The target was an ArsR family transcriptional regulator from Alphaproteobacteria: MDNLSDTFFALSDPTRRAILLRLSKGDATVGELASPFEMSAPAITKHLKILERSGLIRKEKDGQLRRCILQEKPLKGASEWLEHYSHFWEGSFAQLDDTLKVLVAEEDAE

The starting design was a 69-residue minibinder of four helices: SLREFAIKQLRRGKEKVKGYPKVEEVVQKLIEILENGSATSAKLAAIEIKIVLSEPSPEENAKQLKALA

The two are predicted to dock like this:
Amino acid sequence: MDNLSDTFFALSDPTRRAILLRLSKGDATVGELASPFEMSAPAITKHLKILERSGLIRKEKDGQLRRCILQEKPLKGASEWLEHYSHFWEGSFAQLDDTLKVLVAEEDAE
Amino acid sequence: SLREFAIKQLRRGKEKVKGYPKVEEVVQKLIEILENGSATSAKLAAIEIKIVLSEPSPEENAKQLKALA
């Protein structure tokens, strides 16, 4: 079963990651998700279908509306995989100093 | 954990940017997301910060990190 691959595909897009972060703070309808991302309902729905297919969200009926709910089980698998390789990711935080230097330079120029 | 490692690195970075209040604020907001979020929110935030910092362009990383905060 390739649920982990499906999970990482779903996570590969910055909009989908932002949607998941929002849902980690509470359930939401499609409309509630679309407004903050300044997206049309069809655009947000395309992302939600990918997230649903991966199992990262599920939808429940709430009257005429459907609520999107984060499902943590596939996220746990992805998190455990990443933590297994965490020592290989230390280089990413080596970029932090250079990134902060850019922000410092921007503040100095203002 | 990735969360704990990220917090440690961000605190080190915050000390290096002392005297730059706008940069300090960006770093502090990221620390707060990681410290004060639910377990799930903190994991997602830590993953996002790591992905942002994986890019080879410090200029793009700075833009994305600021947006995340």
């Amino acid at each position: 079963m390739d649920n982990l691959s499906d999970t990482f595909f779903a996570l590969s897009d910055p909009t989908r990651r932002a949607i998941l972060l929002r849902l980690s703070k509470g359930d939401a309808t499609v409309g509630e998700l679309a407004s903050p991302f300044e997206m049309s309902a069809p655009a947000i729905t395309k992302h939600l279908k990918i997230l649903e297919r991966s199992g990262l969200i599920r939808k429940e009926k709430d009257g005429q509306l459907r609520r999107c709910i984060l499902q943590e089980k596939p996220l746990k698998g992805a998190s455990e995989w990443l933590e297994h390789y965490s020592h290989f990711w230390e280089g990413s935080f080596a970029q932090l100093d250079d990134t902060l230097k850019v922000l410092v330079a921007e503040e100095d120029a203002e | 954990s990735l969360r704990e490692f990220a917090i440690k690195q961000l605190r080190r970075g915050k000390e290096k940017v002392k005297g730059y209040p706008k940069v300090e604020e960006v770093v502090q907001k990221l620390i707060e997301i990681l410290e004060n979020g639910s377990a799930t929110s903190a994991k997602l935030a830590a993953i996002e910060i790591k992905i942002v910092l994986s890019e080879p362009s410090p200029e793009e990383n700075a833009k994305q990190l600021k947006a995340l905060a």

The site was largely helical. Binder helices 1, 2 and 4 gathered around a hydrophobic stripe running from target F93 to V104, bordered by acidic residues. Helix 3 reached from this stripe across target W89 and L82 to L75, L20 and R17. All structures and outcomes described here were computed, and none came from an assay. Each round mutated the reference, meaning the best design up to that point.

In round 1, the L65->N variant showed far poorer predicted binding. Binder L65, on helix 4, had only grazed target L96 and T99, yet the variant could not be placed reliably. Such light contacts did not explain the loss, although the leucine may have supported the binder's own fold.

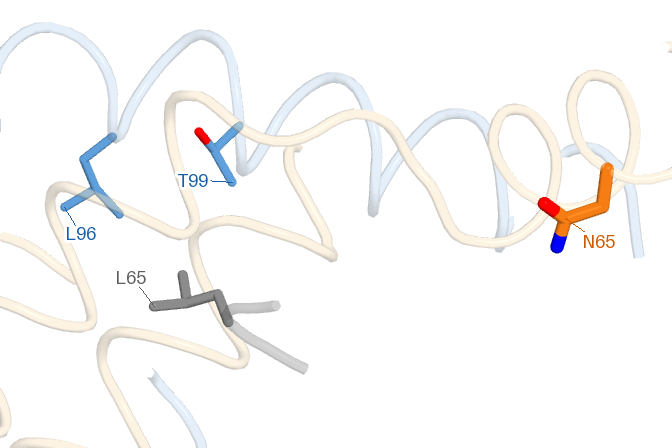
L65->N overlaid on the earlier pose, with the old side chain in gray, the new in orange, and target L96 and T99 in blue. These views use one predicted model apiece and draw its polar contacts as dashes; some don't hold up in repeat predictions, and the text doesn't count them.

Round 2 combined V23->A, E48->T and N61->R, and was flagged for a large predicted loss of affinity. Binder V23 had rested against target L103 and V104, E48 had paired with target R17, and N61 had met target T99. No dependable pose remained, and the three effects could not be separated.

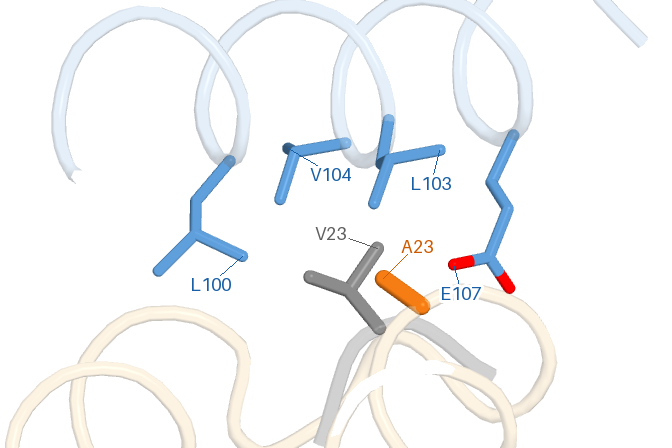
V23->A beside target L100, L103, V104 and E107.

In round 3, K50->M was predicted to make a far better binder, and became the reference. On helix 3, the lysine had lain against target W89 and F93. Methionine kept the W89 contact, while binder F5 also reached W89 and binder L2 gained a backbone hydrogen bond to target E83. A flexible, uncharged side chain probably suited this aromatic patch by avoiding the cost of burying a charge.

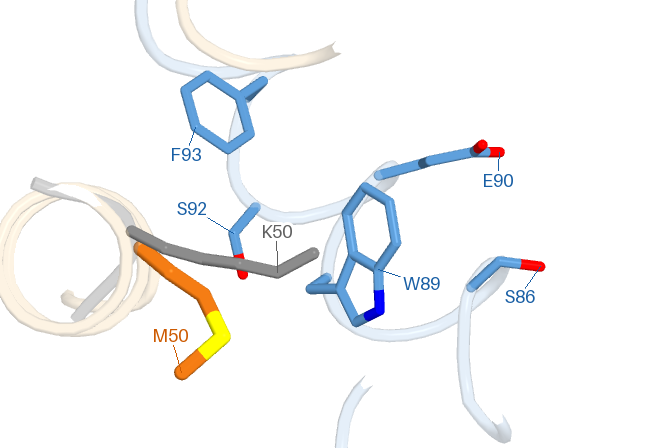
K50->M among target S86, W89, E90, S92 and F93.

Round 4 introduced V23->A, I51->A and L53->F, giving a much worse binder in the model. Binder A23 lost the valine's packing with target V104 and E107, and A51 scarcely reached target R17. Binder F53 stayed against target F93, L96 and T99 but lost a backbone hydrogen bond to Q95. Thinner packing was a plausible cause, though no mutation was isolated.

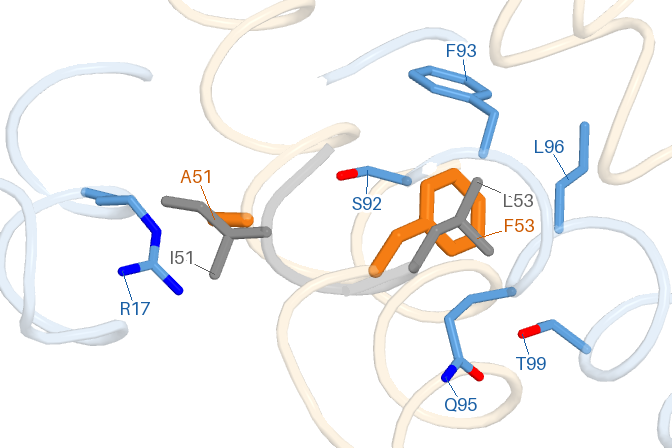
L53->F and I51->A with target R17, S92, F93, Q95, L96 and T99.

In round 5, the computed effect of K22->Y was sharply reduced engagement. The lysine, early in helix 2, had made a salt bridge with target E110 and a backbone hydrogen bond to E107. The variant had no trustworthy pose, suggesting that a neutral ring could not replace a positive charge at this acidic end of the target.

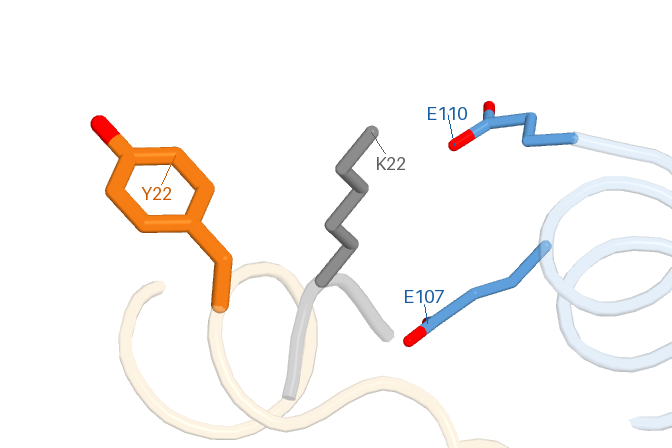
K22->Y overlaid on the earlier pose, beside target E107 and E110.

With F5->M, S41->K and L53->Y in round 6, predicted binding trailed the reference by a wide margin. Binder F5 and L53 had both contacted target F93, and binder S41 had hydrogen-bonded to target S24. The complex could no longer be modelled with confidence, and any of the mutations might have been responsible.

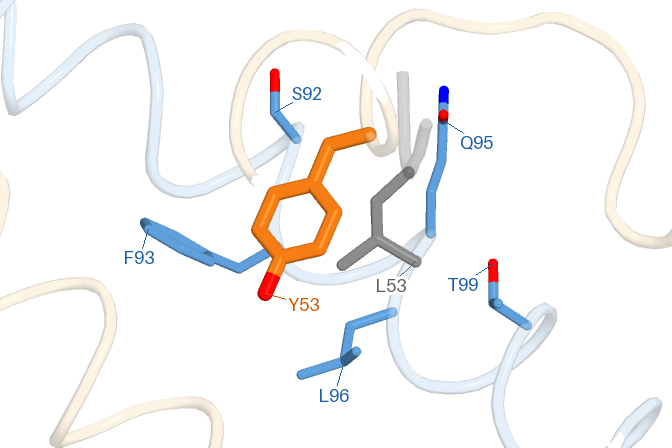
L53->Y among target S92, F93, Q95, L96 and T99.

The A6->L variant of round 7 showed essentially unchanged predicted binding and was not kept. Alanine on helix 1 had sat against target F93, whereas the larger leucine only brushed it. The backbone hydrogen bond to target E83 passed from binder L2 to S1, so the helix apparently adjusted to the bulk without benefit.

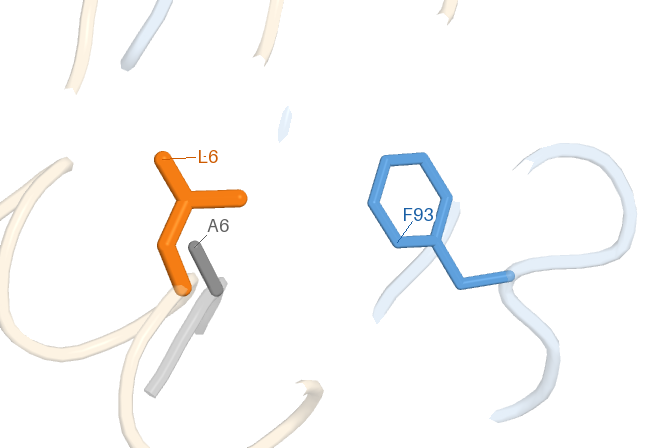
A6->L beside target F93.

In round 8, L44->Y brought a predicted loss of affinity. The leucine on helix 3 had nestled among target L20, L21 and L75. Tyrosine kept these neighbors and added target L70, but its rigid ring and polar hydroxyl probably fitted this aliphatic patch less well.

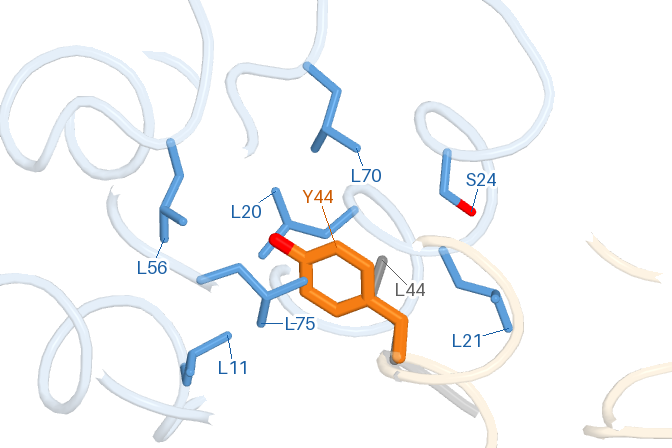
L44->Y with surrounding target residues, including L20, L21, L70 and L75.

In round 9, Y20->H, E48->M and A67->E were together predicted to improve the binder, and all were carried forward. Binder H20, in a loop, preserved the hydrogen bond to target D108. Binder M48 gave up the salt bridge with target R17 and lay against R17 and L21, while E67 only skimmed target P14 and L21. Binder K43 also gained a salt bridge with target E72. The added nonpolar contact may have helped, but the credit belonged to the set.

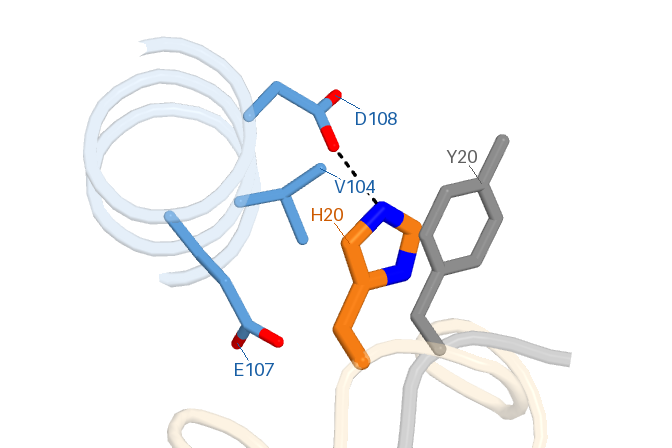
Y20->H beside target V104, E107 and D108.

Round 10 tried I47->W, which was modelled as a far worse binder. Isoleucine on helix 3 had contacted target S79 and L82, and tryptophan extended to L11 and A78 as well. However, binder K43 lost target E72, and binder T40 lost target L70. The large indole may have levered the start of the helix out of position.

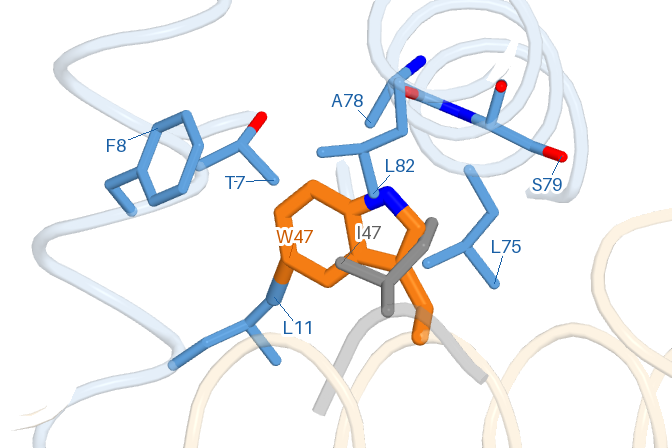
I47->W with surrounding target residues, including L11, A78, S79 and L82.

In round 11, V23->N, S57->I and N61->T greatly reduced computed engagement and left no reliable pose. Binder S57 had lacked a steady partner, and N61 had touched target T99. Placing a polar amide where binder V23 met target L103 and V104 was a likely liability, though it was not tested alone.

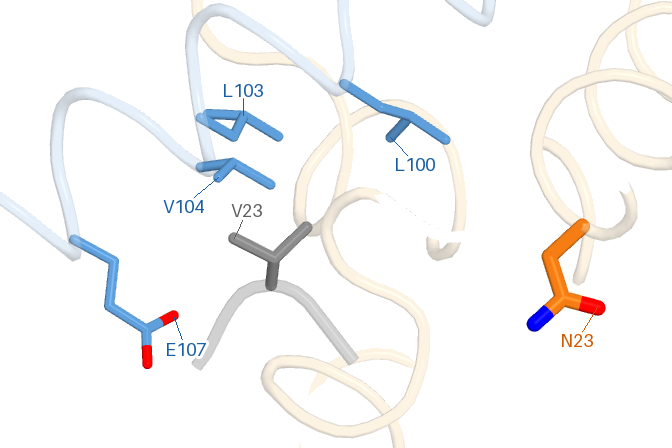
V23->N overlaid on the earlier pose, beside target L100, L103, V104 and E107.

Predicted binding by the L44->H variant of round 12 fell far behind the reference. Histidine retained target L75 but lost L20 and L21, and the bridge from binder K43 to target E72 disappeared. As with tyrosine, a polar ring seemed a poor substitute for leucine.

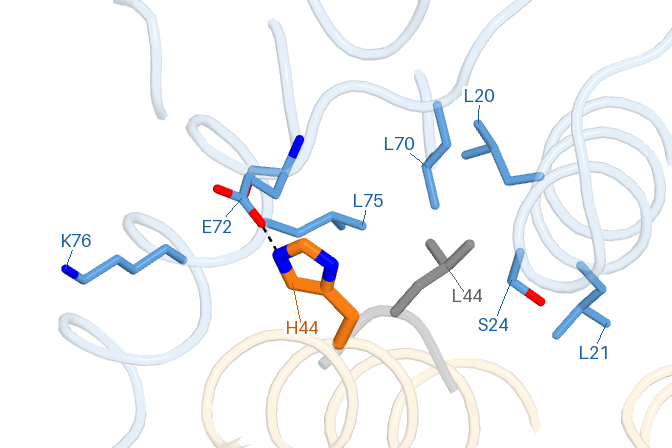
L44->H with surrounding target residues, including L20, L21, E72 and L75.

In round 13, the E55->G variant showed better predicted binding and became the reference. This loop glutamate had made a backbone hydrogen bond to target Q95, while glycine held no lasting contact. Elsewhere, binder V27 gained target L100 and binder I47 lost target L82. The contacts did not clearly explain the gain; a more flexible loop may have let the helices settle.

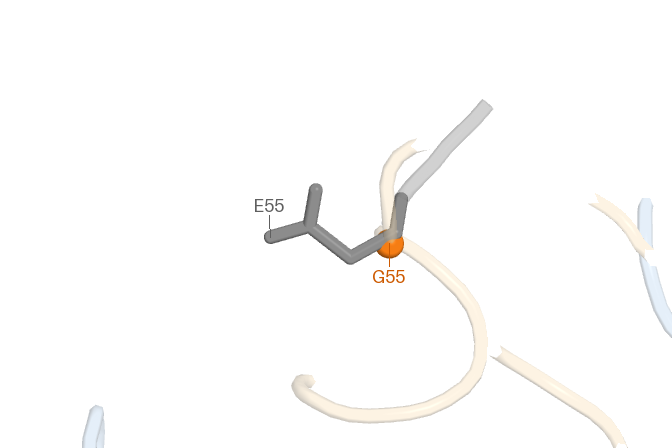
E55->G, with no target residue close enough to be drawn.

In round 14, P21->H registered as roughly neutral for predicted affinity and was not retained. Proline at the start of helix 2 had lightly touched target E107. Histidine, which has the backbone NH that proline lacks, made a backbone hydrogen bond to it, without evident net benefit.

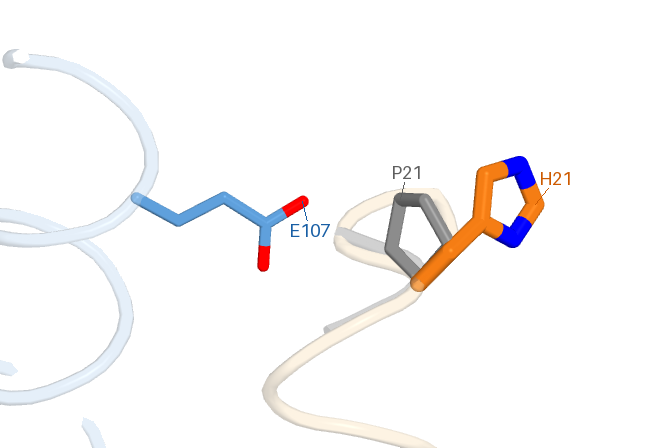
P21->H beside target E107.

In round 15, K43->D was predicted to leave the binder poorer than the reference. The lysine on helix 3 had paired with target E72 and stretched along L75, K76 and S79. Aspartate lost the salt bridge and hardly reached the others, so both its short length and its reversed charge probably counted against it.

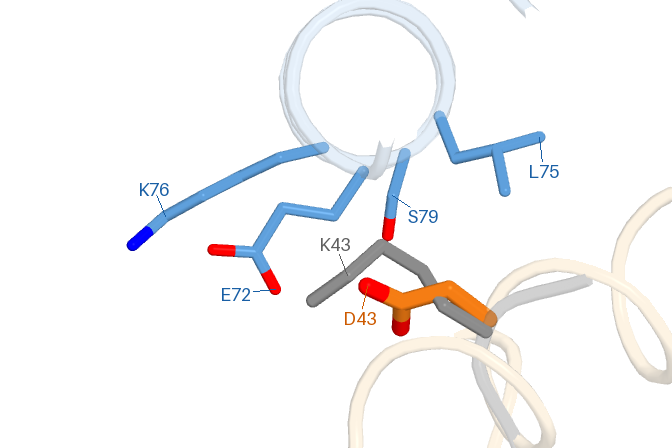
K43->D among target E72, L75, K76 and S79.

Round 16 tested K16->G, which was computed to be about neutral and was not adopted. Removing the lysine from helix 1 erased its salt bridge with target D97. Binder R12 took up that pairing, which may have compensated.

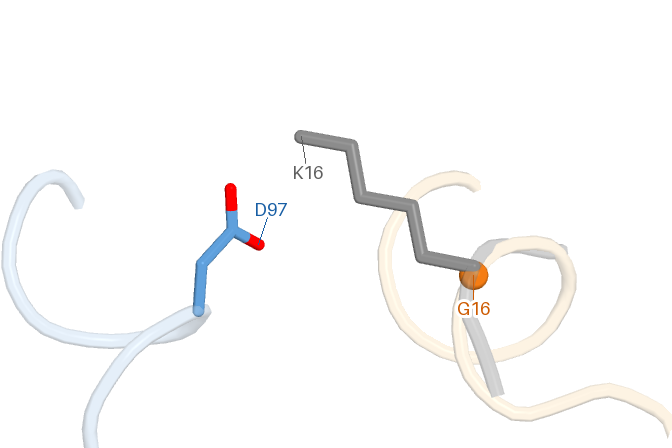
K16->G beside target D97.

In round 17, V23->E severely reduced predicted engagement. The valine on helix 2 had fitted against target L103, V104 and E107, and the variant had no credible pose. Glutamate presumably put a charge against hydrophobic side chains while also facing repulsion from E107.

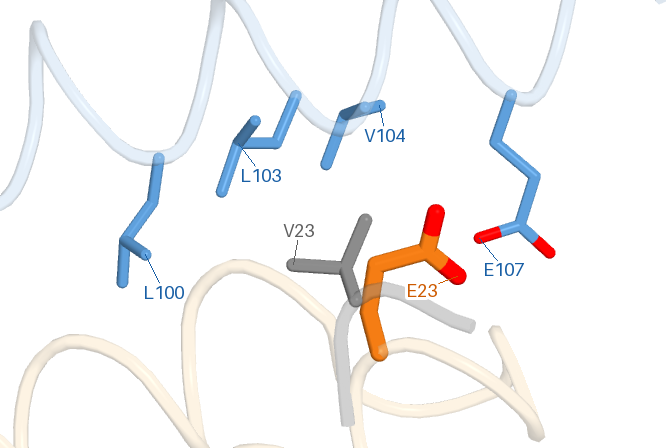
V23->E overlaid on the earlier pose, beside target L100, L103, V104 and E107.

The best design came from round 13, carried Y20->H, E48->M, K50->M, E55->G and A67->E, and was predicted to bind far better than the start: SLREFAIKQLRRGKEKVKGHPKVEEVVQKLIEILENGSATSAKLAAIMIMIVLSGPSPEENAKQLKELA

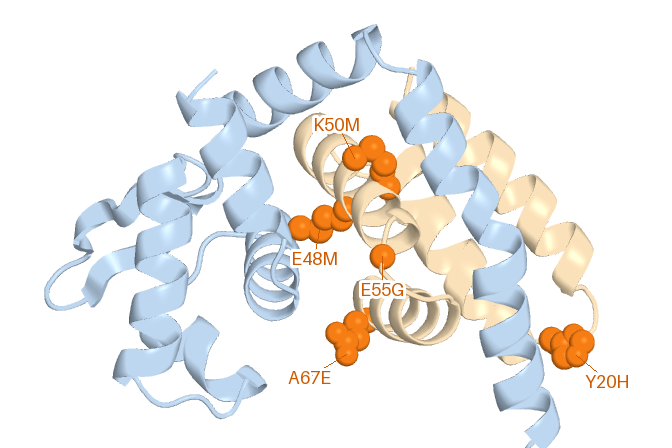
The final complex, with the target in pale blue, the binder in pale orange, and side chains that differ from the start as orange spheres.

The predictions favored a binder that met this target's hydrophobic surfaces with nonpolar side chains of moderate size. The clearest cases were methionine at binder position 50, finally lying against target L82, F88 and W89; leucine at 44, against target L20, L21 and L75; and valine at 23, against target L103 and V104. Binder F5 and L53 covered target F93, and binder M48 met target R17 and L21, though these positions were changed only in combinations. At the edges, the models favored lysines at binder positions 22 and 43, opposite target E110 and E72, along with glycine in the loop at 55. Binder positions 6, 16 and 21 tolerated the substitutions tried. The changes to avoid were a negative charge at 23 or 43, tyrosine at 22, polar rings at 44, tryptophan at 47 and asparagine at 65. Reaching more of the target with a larger side chain did not by itself improve predicted binding.